Scientist: The target is a pentapeptide repeat-containing protein from Streptomyces.

Target sequence: MLDDVLFEGCKLDFTTFEKVRATGPVAFISCVLTEATFTDCDLSDAVFTDCTLRLTEFGAGRYRNTDFRENDLSQICGVANLAKVRIDPGQQSALAEALVNELDITIGDD

Starting minibinder: MEVLDSAIIKLTKKAAGNLVRGTFRDPELPEPATVEVGFDEETDEFIVRADGVDSGLVIRIEELTEDSLTLSIELFRRQ

The predicted pose of the binder on its target:
Amino acid sequence: MLDDVLFEGCKLDFTTFEKVRATGPVAFISCVLTEATFTDCDLSDAVFTDCTLRLTEFGAGRYRNTDFRENDLSQICGVANLAKVRIDPGQQSALAEALVNELDITIGDD
Amino acid sequence: MEVLDSAIIKLTKKAAGNLVRGTFRDPELPEPATVEVGFDEETDEFIVRADGVDSGLVIRIEELTEDSLTLSIELFRRQ
Repeated sequence: MLDDVLFEGCKLDFTTFEKVRATGPVAFISCVLTEATFTDCDLSDAVFTDCTLRLTEFGAGRYRNTDFRENDLSQICGVANLAKVRIDPGQQSALAEALVNELDITIGDD
Repeated sequence: MEVLDSAIIKLTKKAAGNLVRGTFRDPELPEPATVEVGFDEETDEFIVRADGVDSGLVIRIEELTEDSLTLSIELFRRQ
């Protein structure tokens, strides 16, 4: 786990990360990932910190122990793929909001 | 979706200069997209700094070893 790749301060709006598989974990720190997509990636043990994750899609892949603490998760897509990730307790409602929006669930009276 | 530009970026940690930079141009935008790869000897990490501007990038890690990082970068026109 000593051969890390760090994406630092990147503006990666609309970017697709495809088949990101590394011998060590990757980290994204202070990146703008608005409408970016991760597809067919192994993000096990990856870290996202202080990122803009608006409409960021986490597609099919591996996410064991991926650390999403210190991010606003309320607008991500692909929540159903994020098995075994790490969040803080304060992020639970944001993650639920993302899932409700993705599934187009109606809340309240209509 | 049309590939407008592409490159392979490889940095070995023994390379002089310790920084490789690619630029990727969309003629409809005033500034090119850029991807820089460097190596930080204090943290023993490859550092990527990228600015895709308003263009779409596709980024793949083709190889990561103790001594090198190879990225495949493609630029697409965003719809």

Colleague: All structures and binding outcomes here are computed predictions, and none comes from an experiment.

Scientist: Say we engineer p.Asp44Val, p.Phe46Arg and p.Val48Tyr into the binder. Gain, loss or no real change?

Colleague: A large predicted loss, with no reliable placement on the target. In the parent, the best design so far, binder Phe46 and Val48 pair their backbones with target Asp4, Leu6 and Glu8, and Val48 rests against target Phe7. Added charge and bulk may disrupt that pairing. Binder Asp44 only grazes target Asp3.

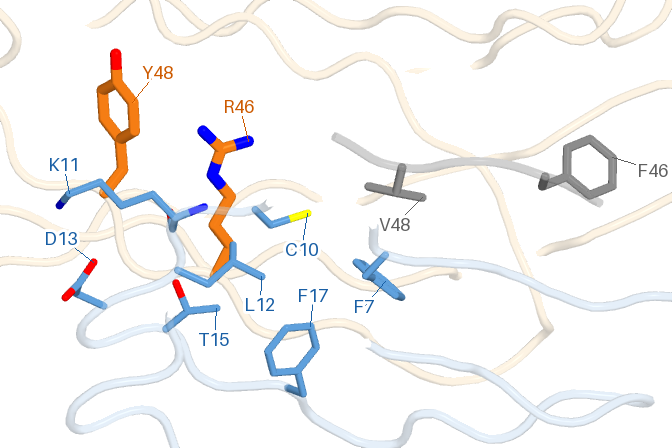
Edits p.Val48Tyr and p.Phe46Arg, overlaid on the parent's pose near target Phe7, Cys10 and Leu12, with old side chains gray, new ones orange and target residues blue. Dashes in these pictures mark polar contacts in a single prediction; the discussion ignores those that don't recur across predictions.

Scientist: If p.Arg49Leu and p.Asp51Asn are the only differences from the parent, does binding stay the same?

Colleague: No, it is predicted to fall sharply, and the pose becomes uncertain. Binder Arg49 forms a salt bridge with target Glu8, which leucine cannot do, while binder Asp51 lies against target Lys11. Removing either charge could matter.

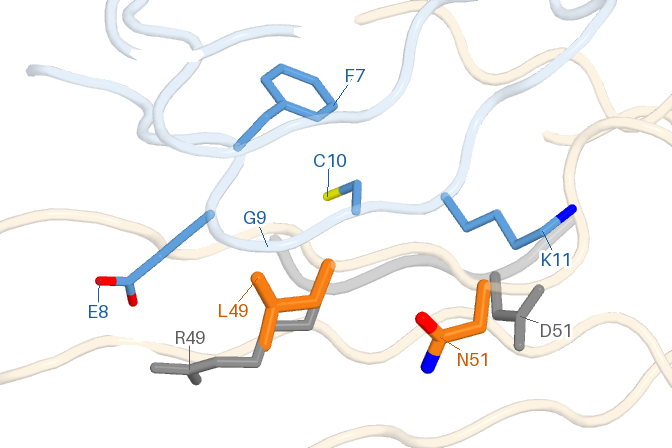
Edits p.Arg49Leu and p.Asp51Asn, overlaid on the parent's pose near target Glu8 and Lys11.

Scientist: What does p.Ile47Tyr do to the interaction?

Colleague: It loosens the modelled interaction. Both side chains touch target Leu6, so the contacts don't explain it. Perhaps compact, branched isoleucine suits this strand position better.

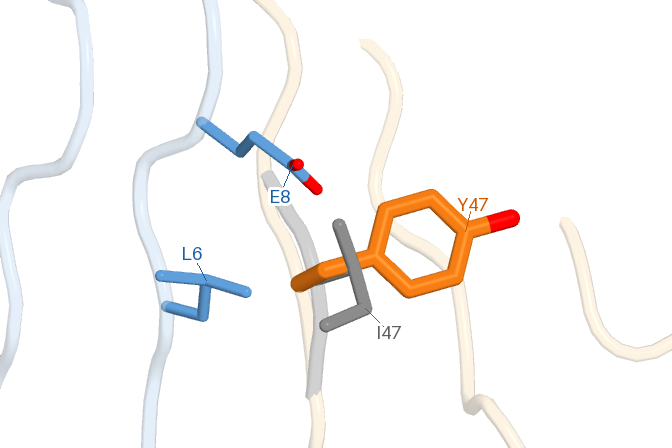
Edit p.Ile47Tyr beside target Leu6 and Glu8.

Scientist: Do p.Phe46Leu and p.Leu69Arg hurt or help?

Colleague: They hurt predicted binding badly, leaving no dependable pose. Binder Leu69 covers target Val5, where arginine would put a charge against a hydrophobic side chain. The edit at binder Phe46, on the pairing strand, may also contribute.

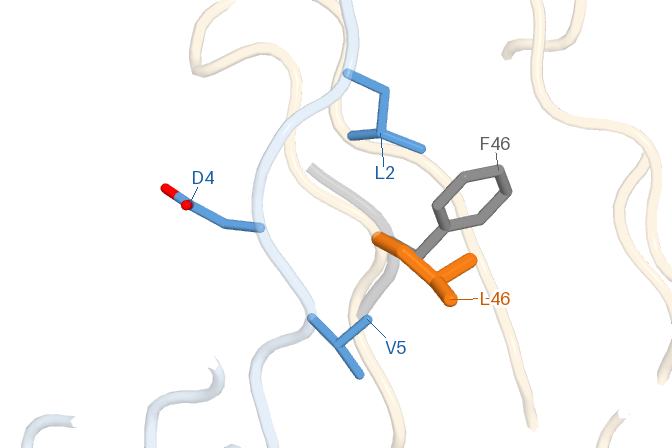
Edit p.Phe46Leu near target Leu2, Asp4 and Val5.

Scientist: Is a design with p.Asp51Tyr and p.Ile61Trp a stronger or weaker candidate?

Colleague: Weaker, by prediction. Binder Ile61 touches target Val20, and tryptophan also reaches target Val5 and Phe7. Binder Tyr51 only skims target Gly9 and Lys11, loosening the aspartate's contact with that lysine. More hydrophobic contact does not guarantee a better fit.

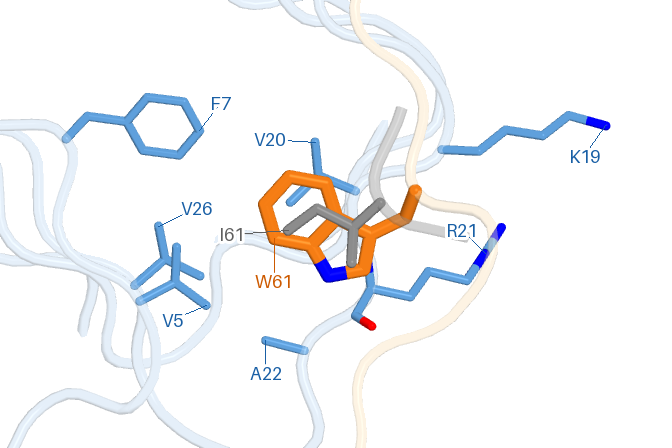
Edit p.Ile61Trp among target Val5, Phe7 and Val20.

Scientist: Suppose we introduce p.Val58Gln and p.Arg60His. Gain or loss?

Colleague: A large computed loss. Binder Gln58 improves on valine's glancing contacts, meeting target Thr16 and hydrogen-bonding to target Glu18. But binder Arg60's salt bridge to Glu18 disappears, and the shorter, mostly neutral histidine hardly reaches it. That probably outweighs the additions.

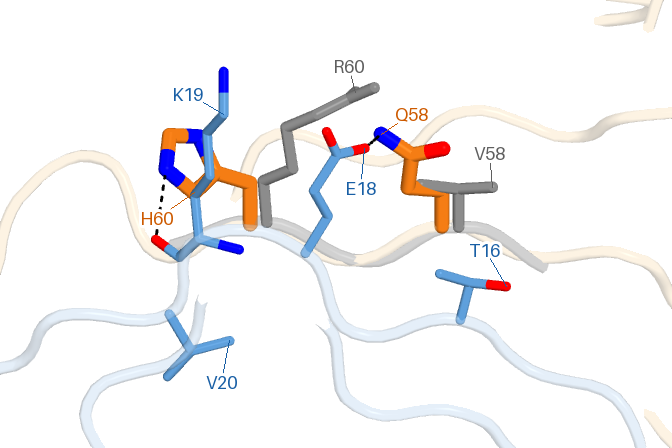
Edits p.Arg60His and p.Val58Gln near target Thr16 and Glu18.

Scientist: With p.Glu66Asp alone, does binding stay the same?

Colleague: No, it is predicted to increase, and this becomes the parent. Neither version of this loop residue touches the target consistently. Elsewhere, binder Glu45 gains a hydrogen bond to target Asp3's backbone, and binder Leu64 meets target Asp4, so the benefit may be indirect.

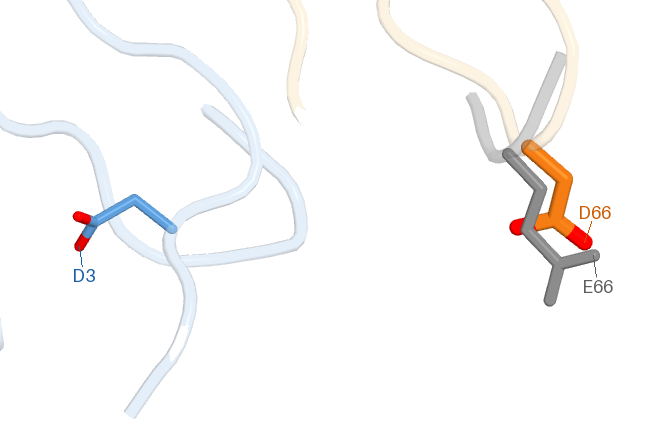
Edit p.Glu66Asp with target Asp3.

Scientist: How does p.Ile59Leu affect the interaction?

Colleague: It loosens it in the prediction. Binder residue 59 keeps its backbone bonds to target Thr16 and Glu18 and its contact with target Phe17, but trades target Thr15 for Phe7. Isoleucine's branching near the backbone favors strands and may fit better here.

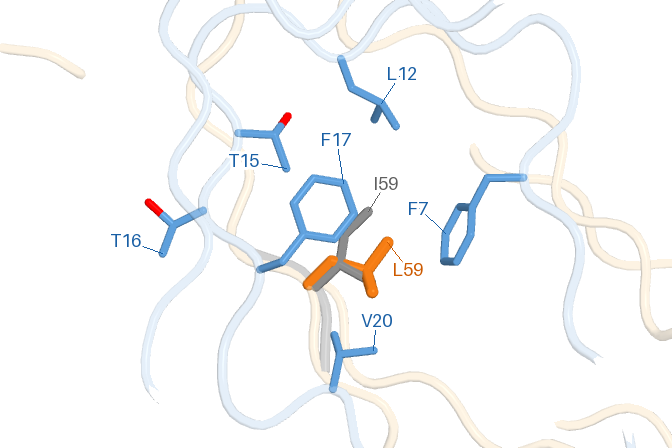
Edit p.Ile59Leu among target Phe7, Thr15 and Phe17.

Scientist: Do p.Glu45His and p.Arg60Leu help or hurt?

Colleague: They hurt modelled binding greatly. Binder residue 45 moves its hydrogen bond from target Asp3 to Asp4. Binder Leu60 touches target Lys19 and gives up the salt bridge to target Glu18, which again looks costly, though the edits aren't separated.

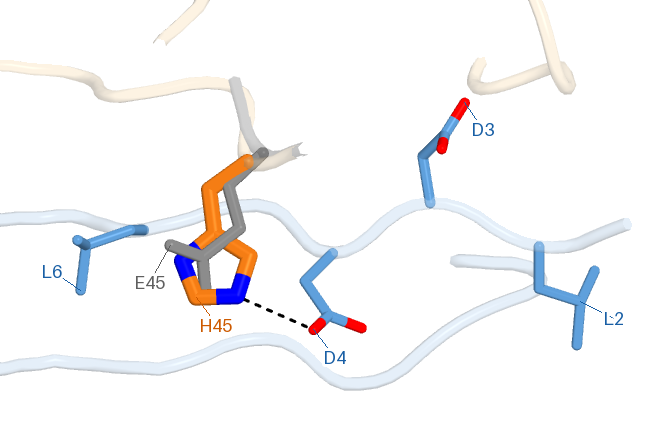
Edit p.Glu45His near target Asp3 and Asp4.

Scientist: Would p.Arg49Glu, p.Ile59Leu and p.Leu64Phe make a stronger or weaker candidate?

Colleague: Far weaker, it seems, with no trustworthy pose predicted. Binder Glu49 would face target Glu8 with a like charge. Binder Phe64 adds bulk where leucine meets target Asp4, Val5 and Ala22, and p.Ile59Leu is already unfavorable alone.

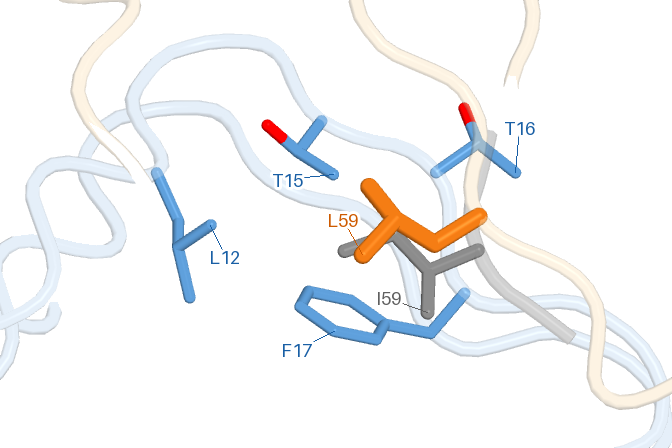
Edit p.Ile59Leu near target Leu12, Thr15 and Phe17.

Scientist: Say we combine p.Ser55Asn, p.Leu57Val and p.Ile59Leu. Gain, loss or no change?

Colleague: A steep predicted loss, without a settled pose. Binder Leu57 and Ile59 both contact target Thr15 and pair with target Thr16's backbone, so reshaping both may unseat their strand. Binder Ser55 only brushes target Asp13 and Phe14.

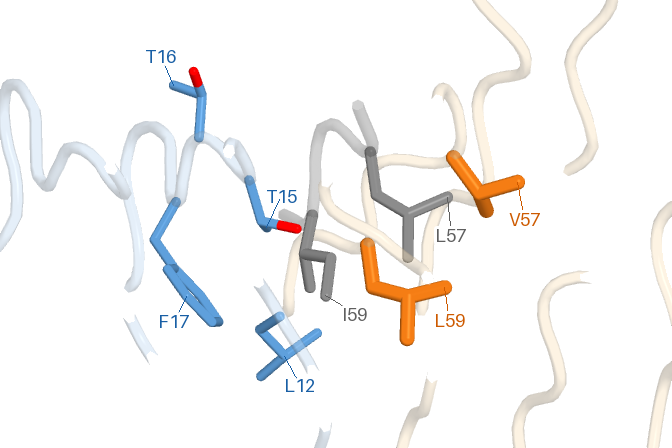
Edits p.Ile59Leu and p.Leu57Val, overlaid on the parent's pose near target Thr15, Thr16 and Phe17.

Scientist: Does binding stay the same with p.Leu19Pro, p.Glu41Lys and p.Glu45Asp?

Colleague: No, it is expected to increase, and all three carry forward. The contacts don't show why. Binder loop positions 19 and 41 have no lasting target contact before or after, and binder Asp45 loses glutamate's hydrogen bond to target Asp3 while sitting near the like-charged target Asp4. Making the binder less negative might help against this acidic target.

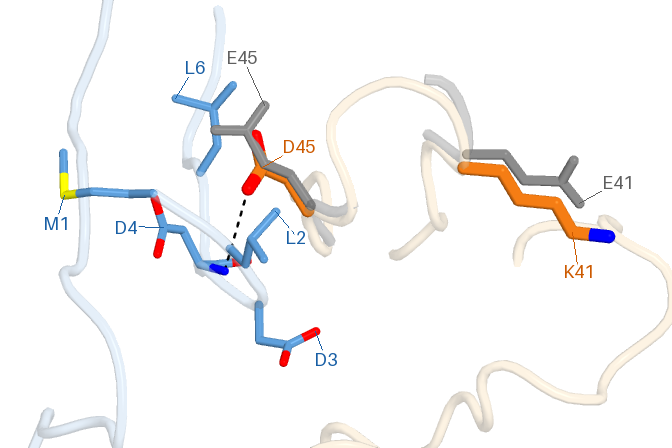
Edits p.Glu45Asp and p.Glu41Lys near target Asp3, Asp4 and Leu6.

Scientist: What do p.Asp44Met, p.Ala50Asp and p.Asp51Glu do to the interaction?

Colleague: They loosen it drastically in the prediction, and the placement is unreliable. Binder Ala50 nestles against target Cys10 and Leu12 while pairing with target Lys11's backbone, so a larger, charged residue probably fits poorly. Binder Asp44 merely sits near target Asp3, and binder Asp51 now just grazes Lys11.

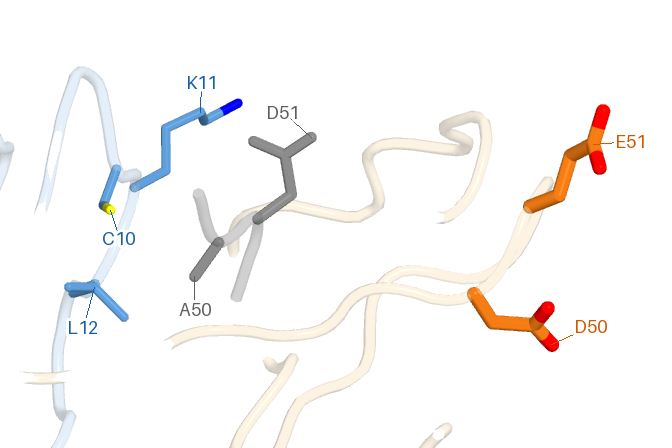
Edits p.Ala50Asp and p.Asp51Glu, overlaid on the parent's pose near target Cys10, Lys11 and Leu12.

Scientist: Are p.Lys13Leu and p.Ile61Leu harmful or helpful?

Colleague: Very harmful to predicted binding. Binder Lys13 forms a salt bridge with target Asp3 in this parent, and leucine loses touch. Binder residue 61 still meets target Val20. The lost bridge is the visible change, but side-chain shape at 61 may matter too.

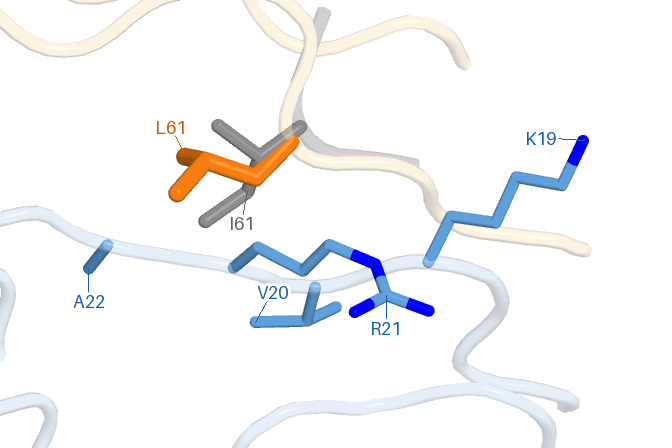
Edit p.Ile61Leu near target Val20 and Arg21.

Scientist: Is the design with p.Asp44Phe and p.Phe76Gly stronger or weaker?

Colleague: Neither; it is predicted to be about equivalent, so the parent stays. Binder Phe44 removes a like charge near target Asp3 but only skims Asp3 and Asp4. Binder position 76 makes no persistent target contact either way.

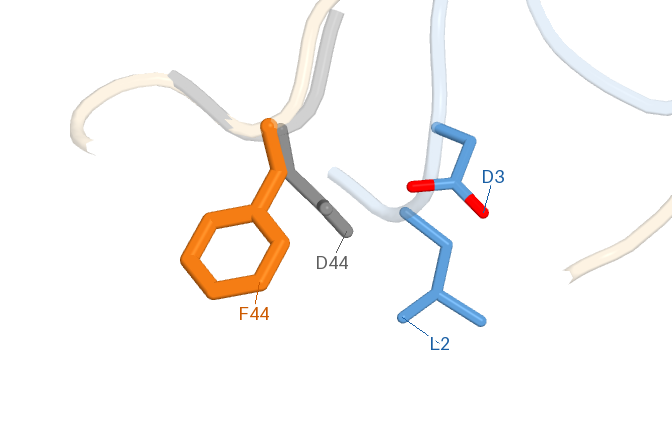
Edit p.Asp44Phe near target Leu2 and Asp3.

Scientist: Suppose we make p.Arg60Tyr and p.Leu64Ala. Gain or loss?

Colleague: A predicted loss. Binder Tyr60 lies against target Glu18 without the salt bridge. Binder Ala64 gives up target Val5, keeps Ala22 and gains backbone hydrogen bonding with Thr23. The missing bridge is a likely cause, though it isn't isolated.

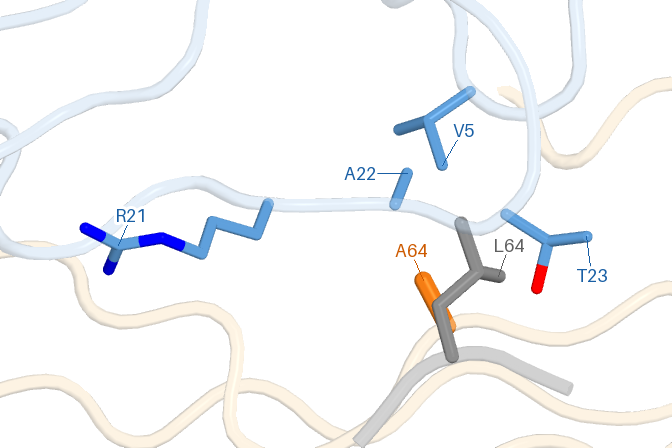
Edit p.Leu64Ala near target Val5, Ala22 and Thr23.

Scientist: If p.Asp45Leu and p.Leu64Ser are the only differences, does binding stay the same?

Colleague: No, computed binding increases, and this is the new parent. Binder Leu45 replaces a like charge near target Asp4 with contacts to target Asp3, Asp4 and Leu6. Binder Ser64 leaves target Val5 but keeps Ala22, and hydrogen-bonds to Asp4 and Thr23's backbone. Binder Ile61 also gains target Arg21, while binder Ile47 loses Leu6. Either edit, or both, could be responsible.

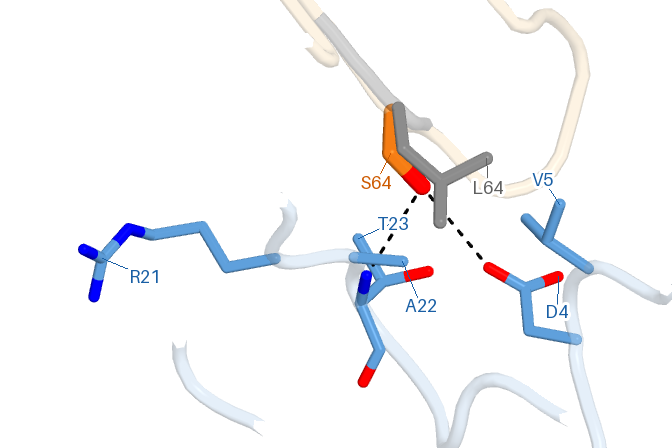
Edit p.Leu64Ser among target Asp4, Ala22 and Thr23.

Scientist: What do p.Arg49Tyr, p.Asp51Gly and p.Leu69Phe do to the interaction?

Colleague: They loosen the modelled interaction greatly. Binder Tyr49 loses the salt bridge and scarcely reaches target Glu8, while binder Gly51 drops a faint contact with target Lys11. Binder Phe69 still covers target Val5. Binder Phe46 also loses its backbone bond to target Asp4, suggesting the strand pairing frays.

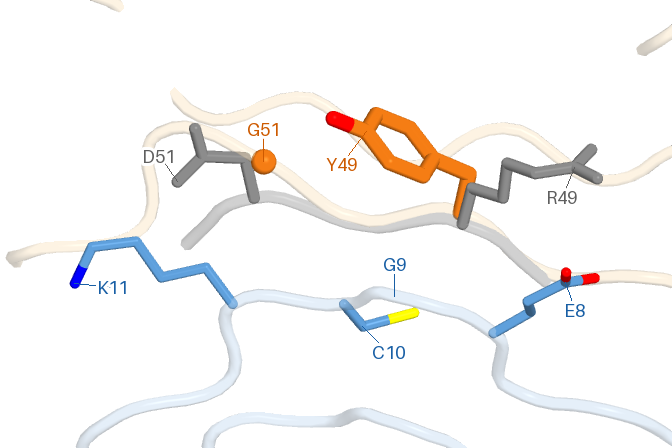
Edits p.Arg49Tyr and p.Asp51Gly near target Glu8 and Lys11.

Scientist: Do p.Asp54Thr and p.Leu69Gln hurt or help?

Colleague: They hurt heavily in the prediction. Binder Thr54 escapes the like charge of target Asp13 but loses target Phe14. Polar binder Gln69 leaves target Val5, and binder Ser64 loses its hydrogen bonds. Lost packing at either edited site may shift the interface.

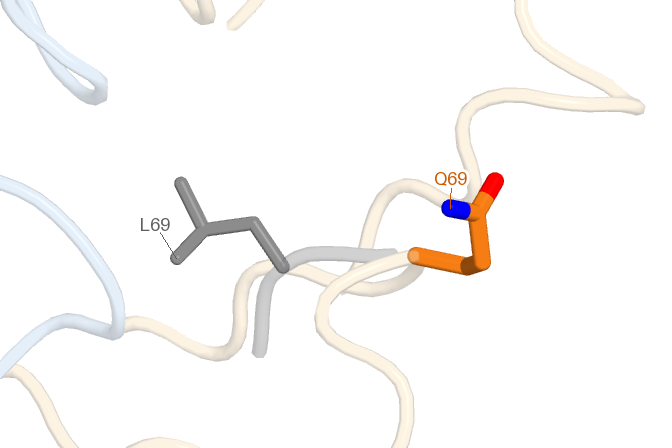
Edit p.Leu69Gln, with the parent overlaid on the new pose and no target residue near enough to draw.

Scientist: Which design is best overall?

Colleague: The one carrying p.Leu19Pro, p.Glu41Lys, p.Glu45Leu, p.Leu64Ser and p.Glu66Asp relative to the start. It is predicted to bind far better, with a confidently modelled interface.

Final sequence: MEVLDSAIIKLTKKAAGNPVRGTFRDPELPEPATVEVGFDKETDLFIVRADGVDSGLVIRIEESTDDSLTLSIELFRRQ

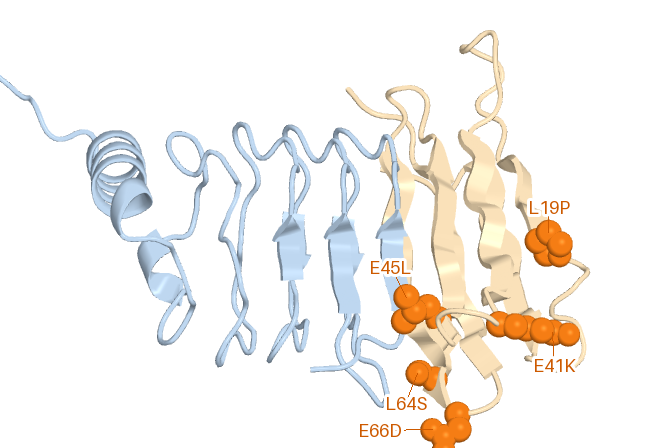
The final complex, with the target pale blue, the binder pale orange and side chains that differ from the start as orange spheres.

Scientist: So what does this target want from a binder?

Colleague: The predictions favor two binder strands pairing with its backbone: Phe46, Val48 and Ala50 along target residues 4 to 11, and Leu57 and Ile59 along target residues 16 to 18. They favor binder Arg49 and Arg60 opposite target Glu8 and Glu18, isoleucine at binder positions 47, 59 and 61, small Ala50 against target Cys10 and Leu12, and binder Leu69 over target Val5. Near the target's acidic N-terminus, they favor binder Leu45 together with a small hydrogen-bonding Ser64, and perhaps keeping Lys13.

They argue against removing either arginine, putting charge at binder positions 46, 50 or 69, or placing bulky aromatics at 47, 48 or 61. Only the preferences at 47 and 59 among these rest on single edits; the others are inferred from combinations.